The target was UDP-4-amino-4,6-dideoxy-N-acetyl-beta-L-altrosamine N-acetyltransferase from Campylobacterales, and the binder was a 70-residue minibinder.

Target sequence, possibly one domain of the full protein: MIQLHNFTTLDVSQKELILSWRNHPTVRKWMINDNEISLEEHLHFIDLLGTKTNSCYCLVQNESQYIGVINLTHIHNNSAELGIYANPDMRGVGSVLMTALIDYASTLGISHLVANVFITNVRAQKLYQKFEFTEIRRIESNKKKMMTLERKL

Starting binder sequence, the first parent sequence: MLTEEERREARELLEKIRRDIEENEELRRFAEAAEELAALAESEEGMSEEELRQLRGLRGEVKYANGVAV

Predicted structure:
């Protein structure tokens, strides 16, 4: 059974857990902003989420295990950008996380998802292809090249 | 009106946002919002408490700009 825990409802140990995942080198390197996040920044961000209406972040639990984080941001006109990071100690949970994200987006009335991914992130690109995302543009960068994908729900 | 400490905070947040945007081209989509808030911070009237809340929120969005790691 999949359960979603909104970041605004997490206890201290859960907040620390997801920060440790977000800062883990194997996770952080794939984030759009790959700078390390301090505990103070993390707690402040979560506090501010309670006042935001265009973003949602959830800890995903499968049975007894915390398997990852999903987020929807820039929610506007039934469209949103997505983000996902898996618990770095687990393998093979990407499809479960993406399914949970799509189901959650549907409950919010979102009908259009946008994703940005580094061209070197082959695993994420394969996940997007599996879930019927299609490439719509590429972004030139001095450091890393990215592509944007979309899916209509 | 903002306190001296809050005005210092605003300047620090704007600088951090500008640096992050400069370092990552995908974050340039936040540039317009950042420059609008910077103009308010430099204005004669100064930034309001509501605008400082917006700036704190913008900092969070920029800092927590996630991708996909699976």
């Amino acid at each position: 059974m999949i359960q979603l825990h909104n970041f605004t409802t997490l206890d201290v140990s859960q907040k620390e857990l997801i920060l440790s995942w977000r800062n883990h080198p194997t996770v952080r390197k794939w984030m759009i902003n790959d700078n390390e996040i301090s505990l103070e920044e993390h707690l402040h961000f979560i506090d501010l989420l309670g006042t935001k209406t265009n973003s949602c972040y959830c800890l995903v639990q499968n049975e007894s295990q915390y398997i990852g984080v999903i987020n929807l941001t820039h929610i506007h006109n039934n469209s949103a950008e997505l983000g996902i990071y898996a618990n770095p100690d687990m393998r093979g949970v990407g499809s479960v996380l993406m399914t949970a994200l799509i189901d959650y987006a549907s409950t919010l009335g979102i009908s259009h998802l946008v994703a940005n991914v580094f061209i070197t992130n082959v695993r994420a690109q394969k996940l997007y292809q599996k879930f019927e995302f299609t490439e719509i543009r590429r972004i030139e960068s001095n450091k890393k090249k990215m592509m944007t994908l979309e899916r209509k729900l | 009106m903002l306190t001296e400490e809050e005005r210092r905070e605003a300047r620090e947040l704007l600088e951090k946002i500008r640096r992050d945007i400069e370092e990552n081209e995908e974050l340039r989509r936040f540039a317009e919002a950042a420059e609008e808030l910077a103009a308010l911070a430099e204005s004669e009237e100064g930034m309001s408490e509501e605008e400082l809340r917006q700036l704190r929120g913008l900092r969070g969005e920029v800092k927590y700009a996630n991708g996909v790691a699976v």

All structures here were modelled, and every stated effect on binding came from a computed score of the interface, not from an experiment. Whether any of these sequences binds in reality is unknown.

The modelled site combined several surfaces of the target. One was acidic and aromatic, with E41, H42 and F45 on a helix and I37 in the loop before it. A second was a loop running from M31 to E36. A third was a strand, G83 to A86, flanked by helix residues A124, L127 and Y128. A fourth held H74 and E81, near a patch formed by I139, E140, S141 and M146.

The binder met this site with three helices and a C-terminal tail. In helix 1, D20 hydrogen-bonded to target N33 and N35. In helix 2, R29 formed a salt bridge with E81. In helix 3, R59 and K63 both paired with E41, while Y64 lay against I37, H42 and F45. The tail, residues 65 to 70, ran along the target strand, where G67 and A69 made backbone-to-backbone hydrogen bonds.

### Variant 1: position 24

The substitution was N to R at position 24, in the loop between helices 1 and 2. Computed binding was essentially unchanged, and the parent sequence was kept. The N24 side chain had hydrogen-bonded to the backbone of target I32. R24 gave that up for a salt bridge with D34, a hydrogen bond to N35 and contact with N33. The new charge pairing probably did no more than repay the lost hydrogen bond.

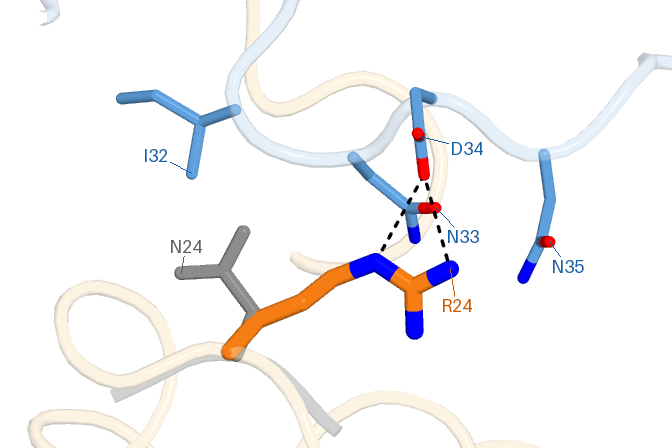
Close-up of N24R with target residues I32, N33, D34 and N35; the old side chain is gray, the new one orange and the target's residues blue. Each close-up shows one of several predicted models, with close polar atoms joined by dashes; the description keeps to bonds found in a majority of the models.

### Variant 2: positions 60, 63 and 66

This variant combined G to E at position 60, K to Q at position 63 and N to Y at position 66. It ranked far lower than the parent sequence and was dropped. G60, late in helix 3, had only grazed F45. K63 had held E41 by a salt bridge, and N66, in the tail, had hydrogen-bonded to R22 and N71. The model did not place the variant reliably, so its new contacts cannot be described. Loss of the K63 charge opposite E41 may have contributed, but the three effects cannot be separated.

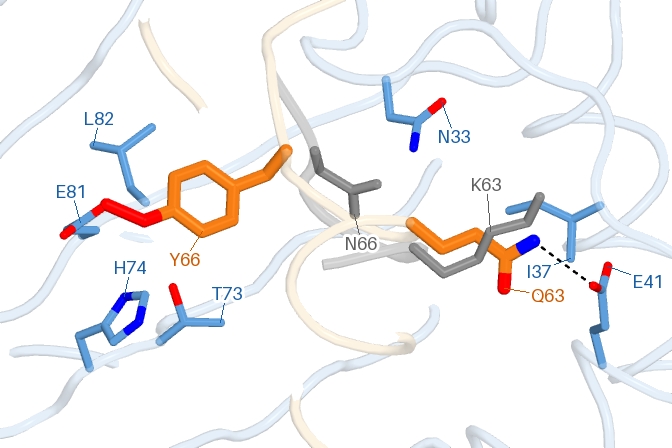
Close-up of N66Y and K63Q with target residues N33, I37, E41, T73, H74, E81 and L82.

### Variant 3: positions 60, 67 and 69

Three substitutions were made together: G to K at position 60, G to Y at position 67 and A to F at position 69. The variant strongly underperformed the parent sequence in silico, which therefore stayed in place. In the parent, G67 and A69 paired with the target strand through their backbones, and the small A69 side chain rested among V27, W30 and Y85. No trustworthy pose was obtained for the variant. Two large aromatic rings may have been too bulky for a tail lying this close to the strand, though K60 could also have contributed.

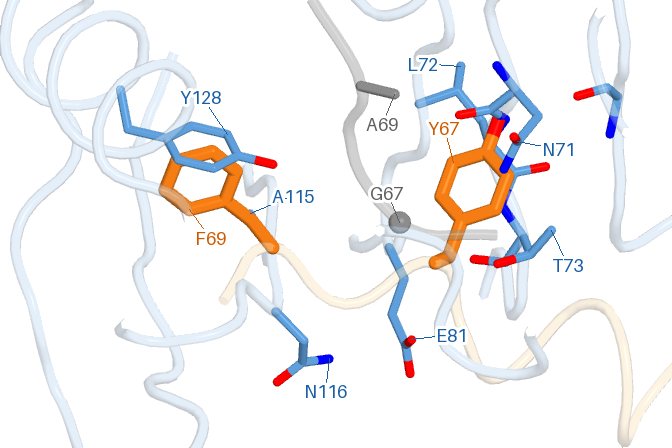
Close-up of A69F and G67Y, laid onto the earlier design's pose, with target residues C56, N71, L72, T73, E81, A115, N116 and Y128.

### Variant 4: positions 25, 29 and 64

Here E became P at position 25, R became K at position 29 and Y became H at position 64. The variant was predicted to bind more tightly, and all three substitutions were carried forward as the new parent sequence. P25, at the start of helix 2, still touched S141. K29 kept both the contact with H74 and the salt bridge with E81. H64 stayed against I37 and F45 but lost the contact and hydrogen bond that Y64 had made with H42. The listed contacts did not increase, so they do not explain the gain, nor do they show which substitution produced it.

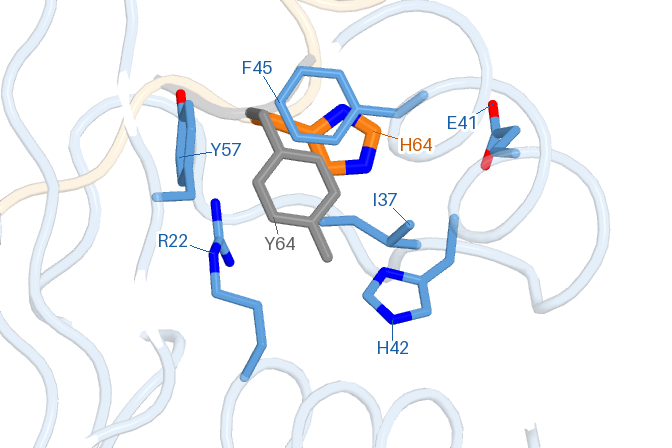
Close-up of Y64H with target residues R22, I37, E41, H42, F45 and Y57.

### Variant 5: position 59

The single substitution was R to L at position 59 in helix 3. It left the predicted ranking about where it was, and R59 was retained. R59 had formed a salt bridge with E41, whereas L59 had no steady partner on the target. K63 also lost its contacts with E36, I37 and E41, while K16 in helix 1 picked up a salt bridge with E41. That replacement charge may be why the loss of R59 cost so little.

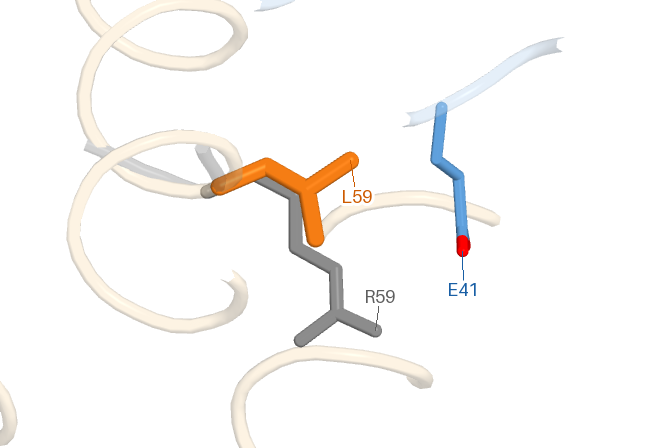
Close-up of R59L with target residue E41.

### Variant 6: positions 26, 63 and 67

The substitutions were E to T at position 26, K to S at position 63 and G to Q at position 67. Together they lowered computed binding, and none was kept. E26 in helix 2 had touched I32 and M146 and hydrogen-bonded to N116; T26 reached only M146. S63 lost the salt bridge with E41, keeping just a backbone hydrogen bond to R22. Q67 preserved the backbone pairing with I84 and added contacts with I32, N116, V117 and F118. Those additions evidently did not offset the rest, and the short, uncharged S63 is one plausible cause.

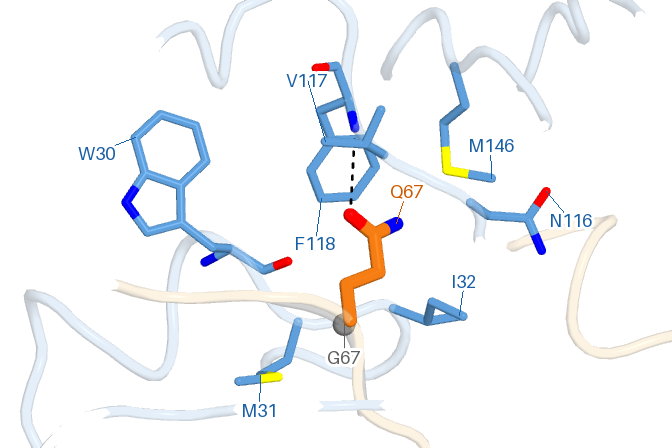
Close-up of G67Q with target residues W30, M31, I32, N116, V117, F118 and M146.

### Variant 7: positions 29, 60 and 68

This variant carried K to E at position 29, G to N at position 60 and V to L at position 68. The modelled interface deteriorated sharply, and the parent sequence was unchanged. K29 had paired with E81; E29 lost that salt bridge and met H74 only marginally. N60 gained contact with F45. L68, in the tail, kept the neighbors of V68, namely I84, A124 and Y128, and added L127. The likeliest source of the drop was E29, which placed a negative charge near the negative E81, although the variant does not isolate it.

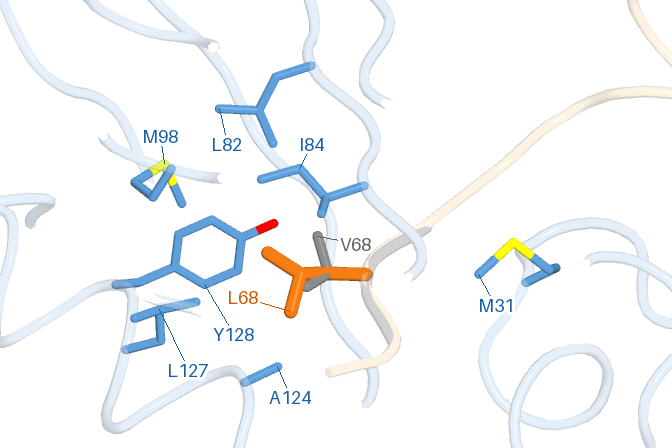
Close-up of V68L with target residues M31, L82, I84, M98, A124, L127 and Y128.

### Variant 8: positions 56, 63 and 68

R to Y at position 56, K to S at position 63 and V to W at position 68 were tested together. The combination ranked lower than the parent sequence and was not adopted. Y56 in helix 3 touched H44, and W68 spread over L82, I84, M98, A124, L127 and Y128. S63, however, lost the salt bridge with E41. In the tail, A65 lost its backbone pairing with I32, and V70 lost contact with R123 and L127. The large W68 ring may have displaced its neighbors, but the loss of K63 is an equally possible cause.

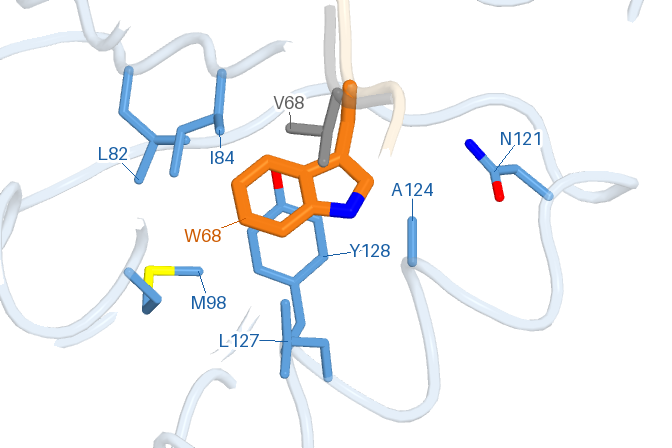
Close-up of V68W with target residues L82, I84, M98, N121, A124, L127 and Y128.

### Variant 9: position 64

H was replaced by W at position 64, near the end of helix 3. This one substitution made predicted binding much weaker, so H64 stayed. H64 had touched only I37 and F45, whereas W64 also met F7, R22, H42 and Y85. More contact did not mean a better computed interface here. The indole was probably too large to fit without strain.

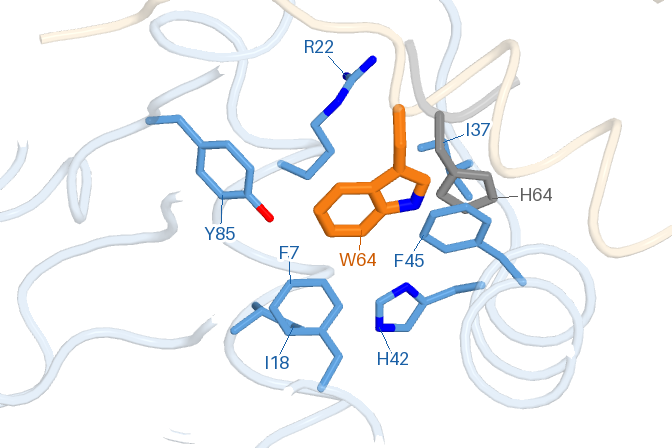
Close-up of H64W with target residues F7, I18, R22, I37, H42, F45 and Y85.

### Variant 10: positions 20, 23 and 56

In this variant D became G at position 20, E became R at position 23 and R became K at position 56. It fell far below the parent sequence in the computed ranking and was set aside. D20 had hydrogen-bonded to N33 and N35; G20, having no side chain, contacted nothing steadily. E23, at the end of helix 1, had lain near N35 and K143, while R23 came only marginally near N142. K63 also lost its salt bridge with E41. The missing D20 hydrogen bonds and an unfavorable positive charge near K143 could both have contributed.

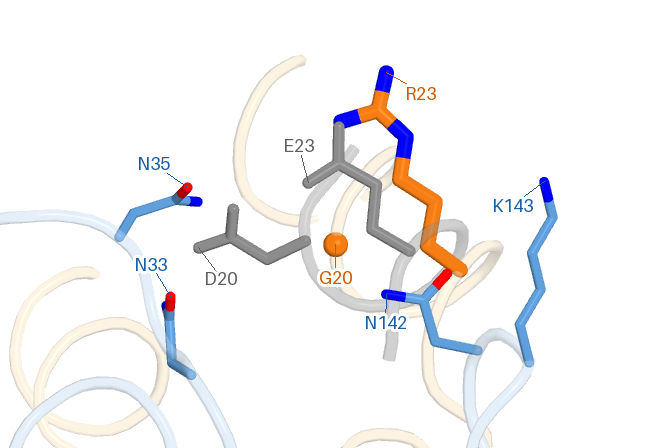
Close-up of E23R and D20G with target residues N33, N35, N142 and K143.

### Variant 11: position 54

Q to R at position 54 in helix 3 was tested alone. Computed binding did not move appreciably, and Q54 was kept. Neither side chain had a steady contact with the target, which fits the flat result.

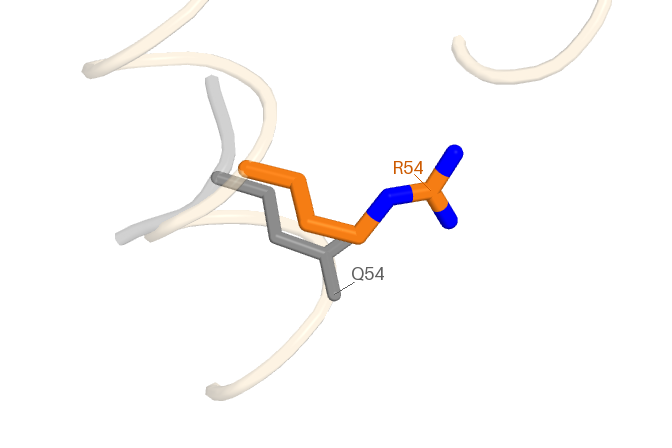
Close-up of Q54R, with no target residue close enough to be drawn.

### Variant 12: positions 29, 63 and 66

The three substitutions were K to W at position 29, K to P at position 63 and N to D at position 66. The variant was predicted to bind far more weakly, and the parent sequence stood. K29 and K63 had formed salt bridges with E81 and E41, and N66 had hydrogen-bonded to R22 and N71. No dependable pose emerged for the variant. Two positive charges facing acidic residues were removed at once, and proline also tends to disrupt a helix such as the one holding position 63. The share of each substitution is unknown.

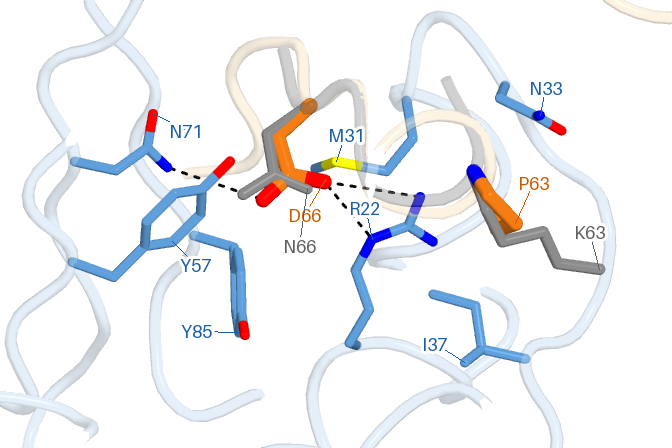
Close-up of N66D and K63P with target residues R22, M31, N33, I37, Y57, N71 and Y85.

### Variant 13: positions 60, 67 and 69

G to V at position 60, G to M at position 67 and A to L at position 69 were introduced together. In silico the result was far worse than the parent sequence, and all three were discarded. V60 touched E41 and F45, M67 reached I32, N116, V117, F118 and M146, and L69 added M31 to its neighbors. In exchange, G67 lost its backbone pairing with I84, and residue 69 lost its pairing with A86. Larger side chains in the tail may have pushed its backbone off the strand.

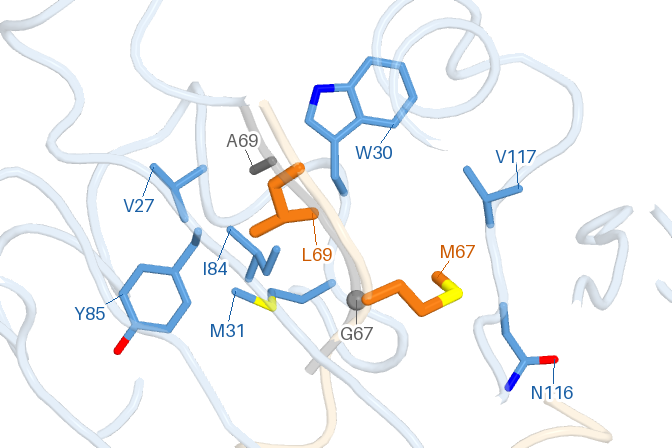
Close-up of A69L and G67M with target residues V27, W30, M31, I84, Y85, N116 and V117.

### Variant 14: position 23

The substitution was E to D at position 23, at the end of helix 1. The predicted ranking was practically the same, so E23 remained. E23 had only brushed N35 and K143, while D23 formed a salt bridge with K143. That pairing probably sat at an exposed edge, where it would add little.

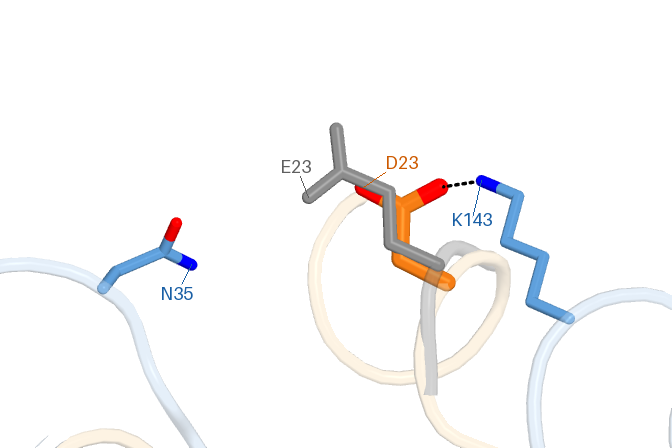
Close-up of E23D with target residues N35 and K143.

### Variant 15: position 26

E was exchanged for A at position 26 in helix 2. This single change outperformed the parent sequence in silico, and A26 was carried forward in a new parent. E26 had touched I32 and M146 and hydrogen-bonded to N116; A26 kept contact with I32 and N116 only. Nearby, N24 gained contact with I32 and a hydrogen bond to its backbone, and the E23 backbone hydrogen-bonded to S141. A small, uncharged side chain probably suited the nonpolar I32 better than a carboxylate did.

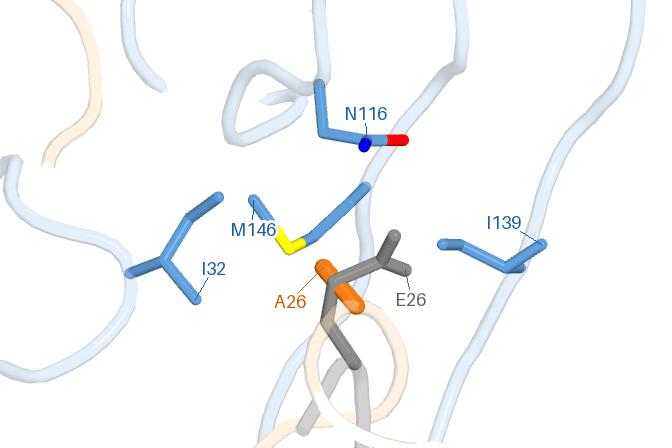
Close-up of E26A with target residues I32, N116, I139 and M146.

### Variant 16: positions 60, 63 and 70

This variant joined G to V at position 60, K to N at position 63 and V to M at position 70. Its computed binding went down steeply, and the parent sequence was retained. V60 gained contact with F45 and L48. M70, at the end of the tail, kept every contact of V70, including G94, R123 and L127. N63 hydrogen-bonded to N35 but lost I37, the E36 backbone and the salt bridge with E41. The loss of positive charge at position 63 is the clearest candidate, though not an isolated one.

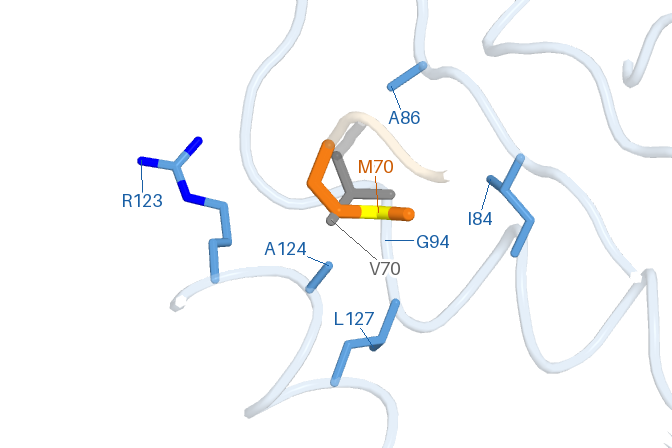
Close-up of V70M with target residues I84, A86, G94, R123, A124 and L127.

### Variant 17: positions 20, 23 and 60

The substitutions were D to V at position 20, E to Y at position 23 and G to V at position 60. The variant ranked below the parent sequence, and none of them was kept. V20 lost the hydrogen bonds to N33 and N35. Y23 kept the backbone hydrogen bond to S141, and V60 touched E41, H44 and F45. In helix 2, P25 lost M146, and R28 lost its hydrogen bond to the backbone of E140. A nonpolar V20 could not replace the polar contacts of D20, which may account for part of the decline.

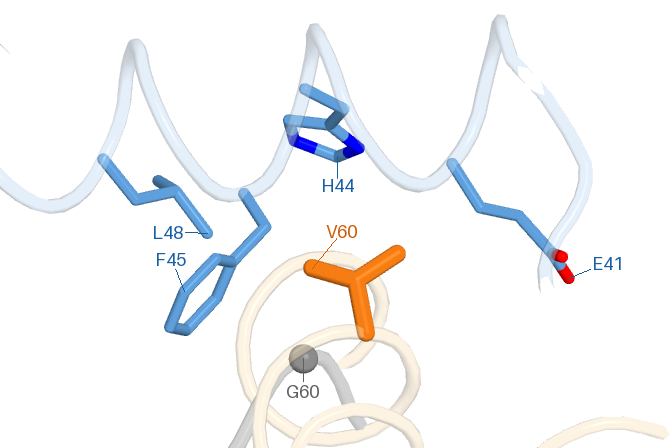
Close-up of G60V with target residues E41, H44, F45 and L48.

### Variant 18: position 66

N was replaced by E at position 66, in the tail. Predicted binding weakened, and N66 was retained. N66 had hydrogen-bonded to R22 and N71 beside M31 and Y85. E66 kept the hydrogen bond to N71 and formed a salt bridge with R22, but the backbone of A65 lost its own hydrogen bond to R22. The longer, charged side chain was probably harder to accommodate than the compact, neutral amide.

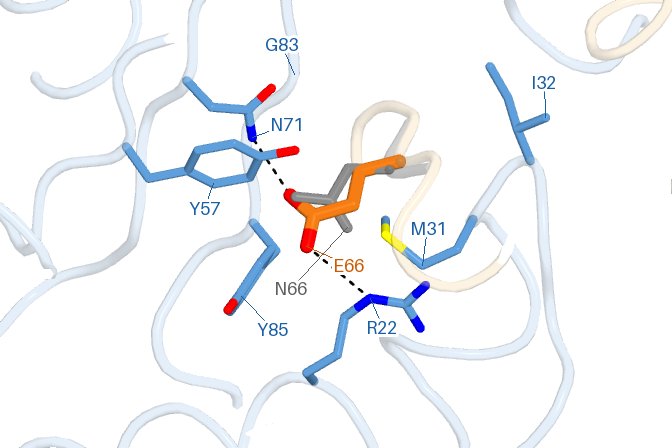
Close-up of N66E with target residues R22, M31, I32, Y57, N71, G83 and Y85.

### Variant 19: position 25

The substitution was P to E at position 25, which restored the starting residue within the improved sequence. The modelled interface deteriorated, and P25 stayed. P25 had touched I139, E140 and M146; E25 met E140 and S141 instead. N24 also lost its contacts with I32 and K144. Negative charge beside E140 was probably unfavorable.

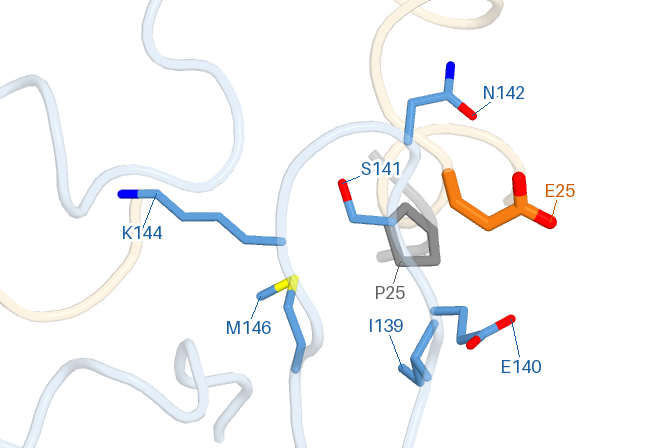
Close-up of P25E with target residues I139, E140, S141, N142, K144 and M146.

### Best-ranked sequence

The best sequence was the parent established with variant 15. It differed from the start by E25P, E26A, R29K and Y64H, and its computed ranking was far higher.

Final binder sequence: MLTEEERREARELLEKIRRDIEENPALRKFAEAAEELAALAESEEGMSEEELRQLRGLRGEVKHANGVAV

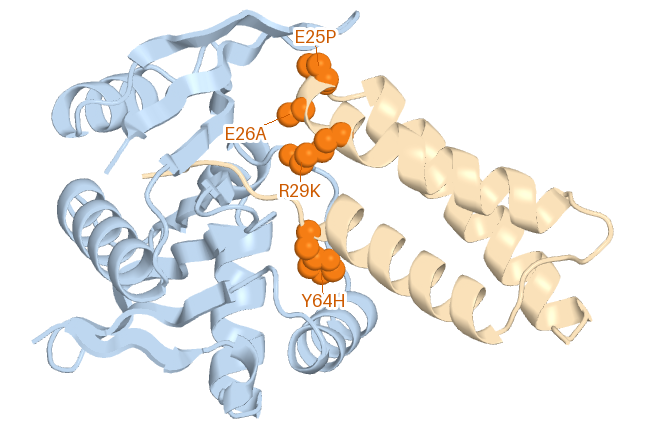
The whole final complex, with the target in pale blue, the binder in pale orange and the side chains that differ from the start as orange spheres.

### What this target wants from a binder

The predictions favored a positive side chain at position 29, facing E81. Lysine was in the best sequence, and the variants with glutamate or tryptophan there ranked far lower, though always alongside other substitutions. Lysine at position 63, facing E41 and E36, had similar support: every variant that replaced it lost ground, but never as a single change. R59 appeared dispensable.

At the start of helix 2, the predictions favored small, uncharged residues. Alanine at position 26 was supported by a single substitution, as was proline over glutamate at position 25, next to E140. Aspartate at position 20 looked useful for N33 and N35, although its replacements were tested only in combinations.

Position 64 favored a modest ring against I37 and F45. Tryptophan there was strongly unfavorable on its own, despite its extra contacts. At position 66, asparagine was favored over glutamate between R22 and N71.

Along the strand from G83 to A86, the predictions favored a slim tail, with glycine at 67, alanine at 69 and valine at 68 and 70. Larger residues at these positions appeared only in lower-ranked combinations, so each one's own cost remains uncertain. The same caution applies to G60, where every replacement came in a losing combination. Positions 23, 24 and 54 tolerated the single changes tried.

What to avoid, on this evidence, was negative charge near E81 or E140, and bulk added merely to gain contacts.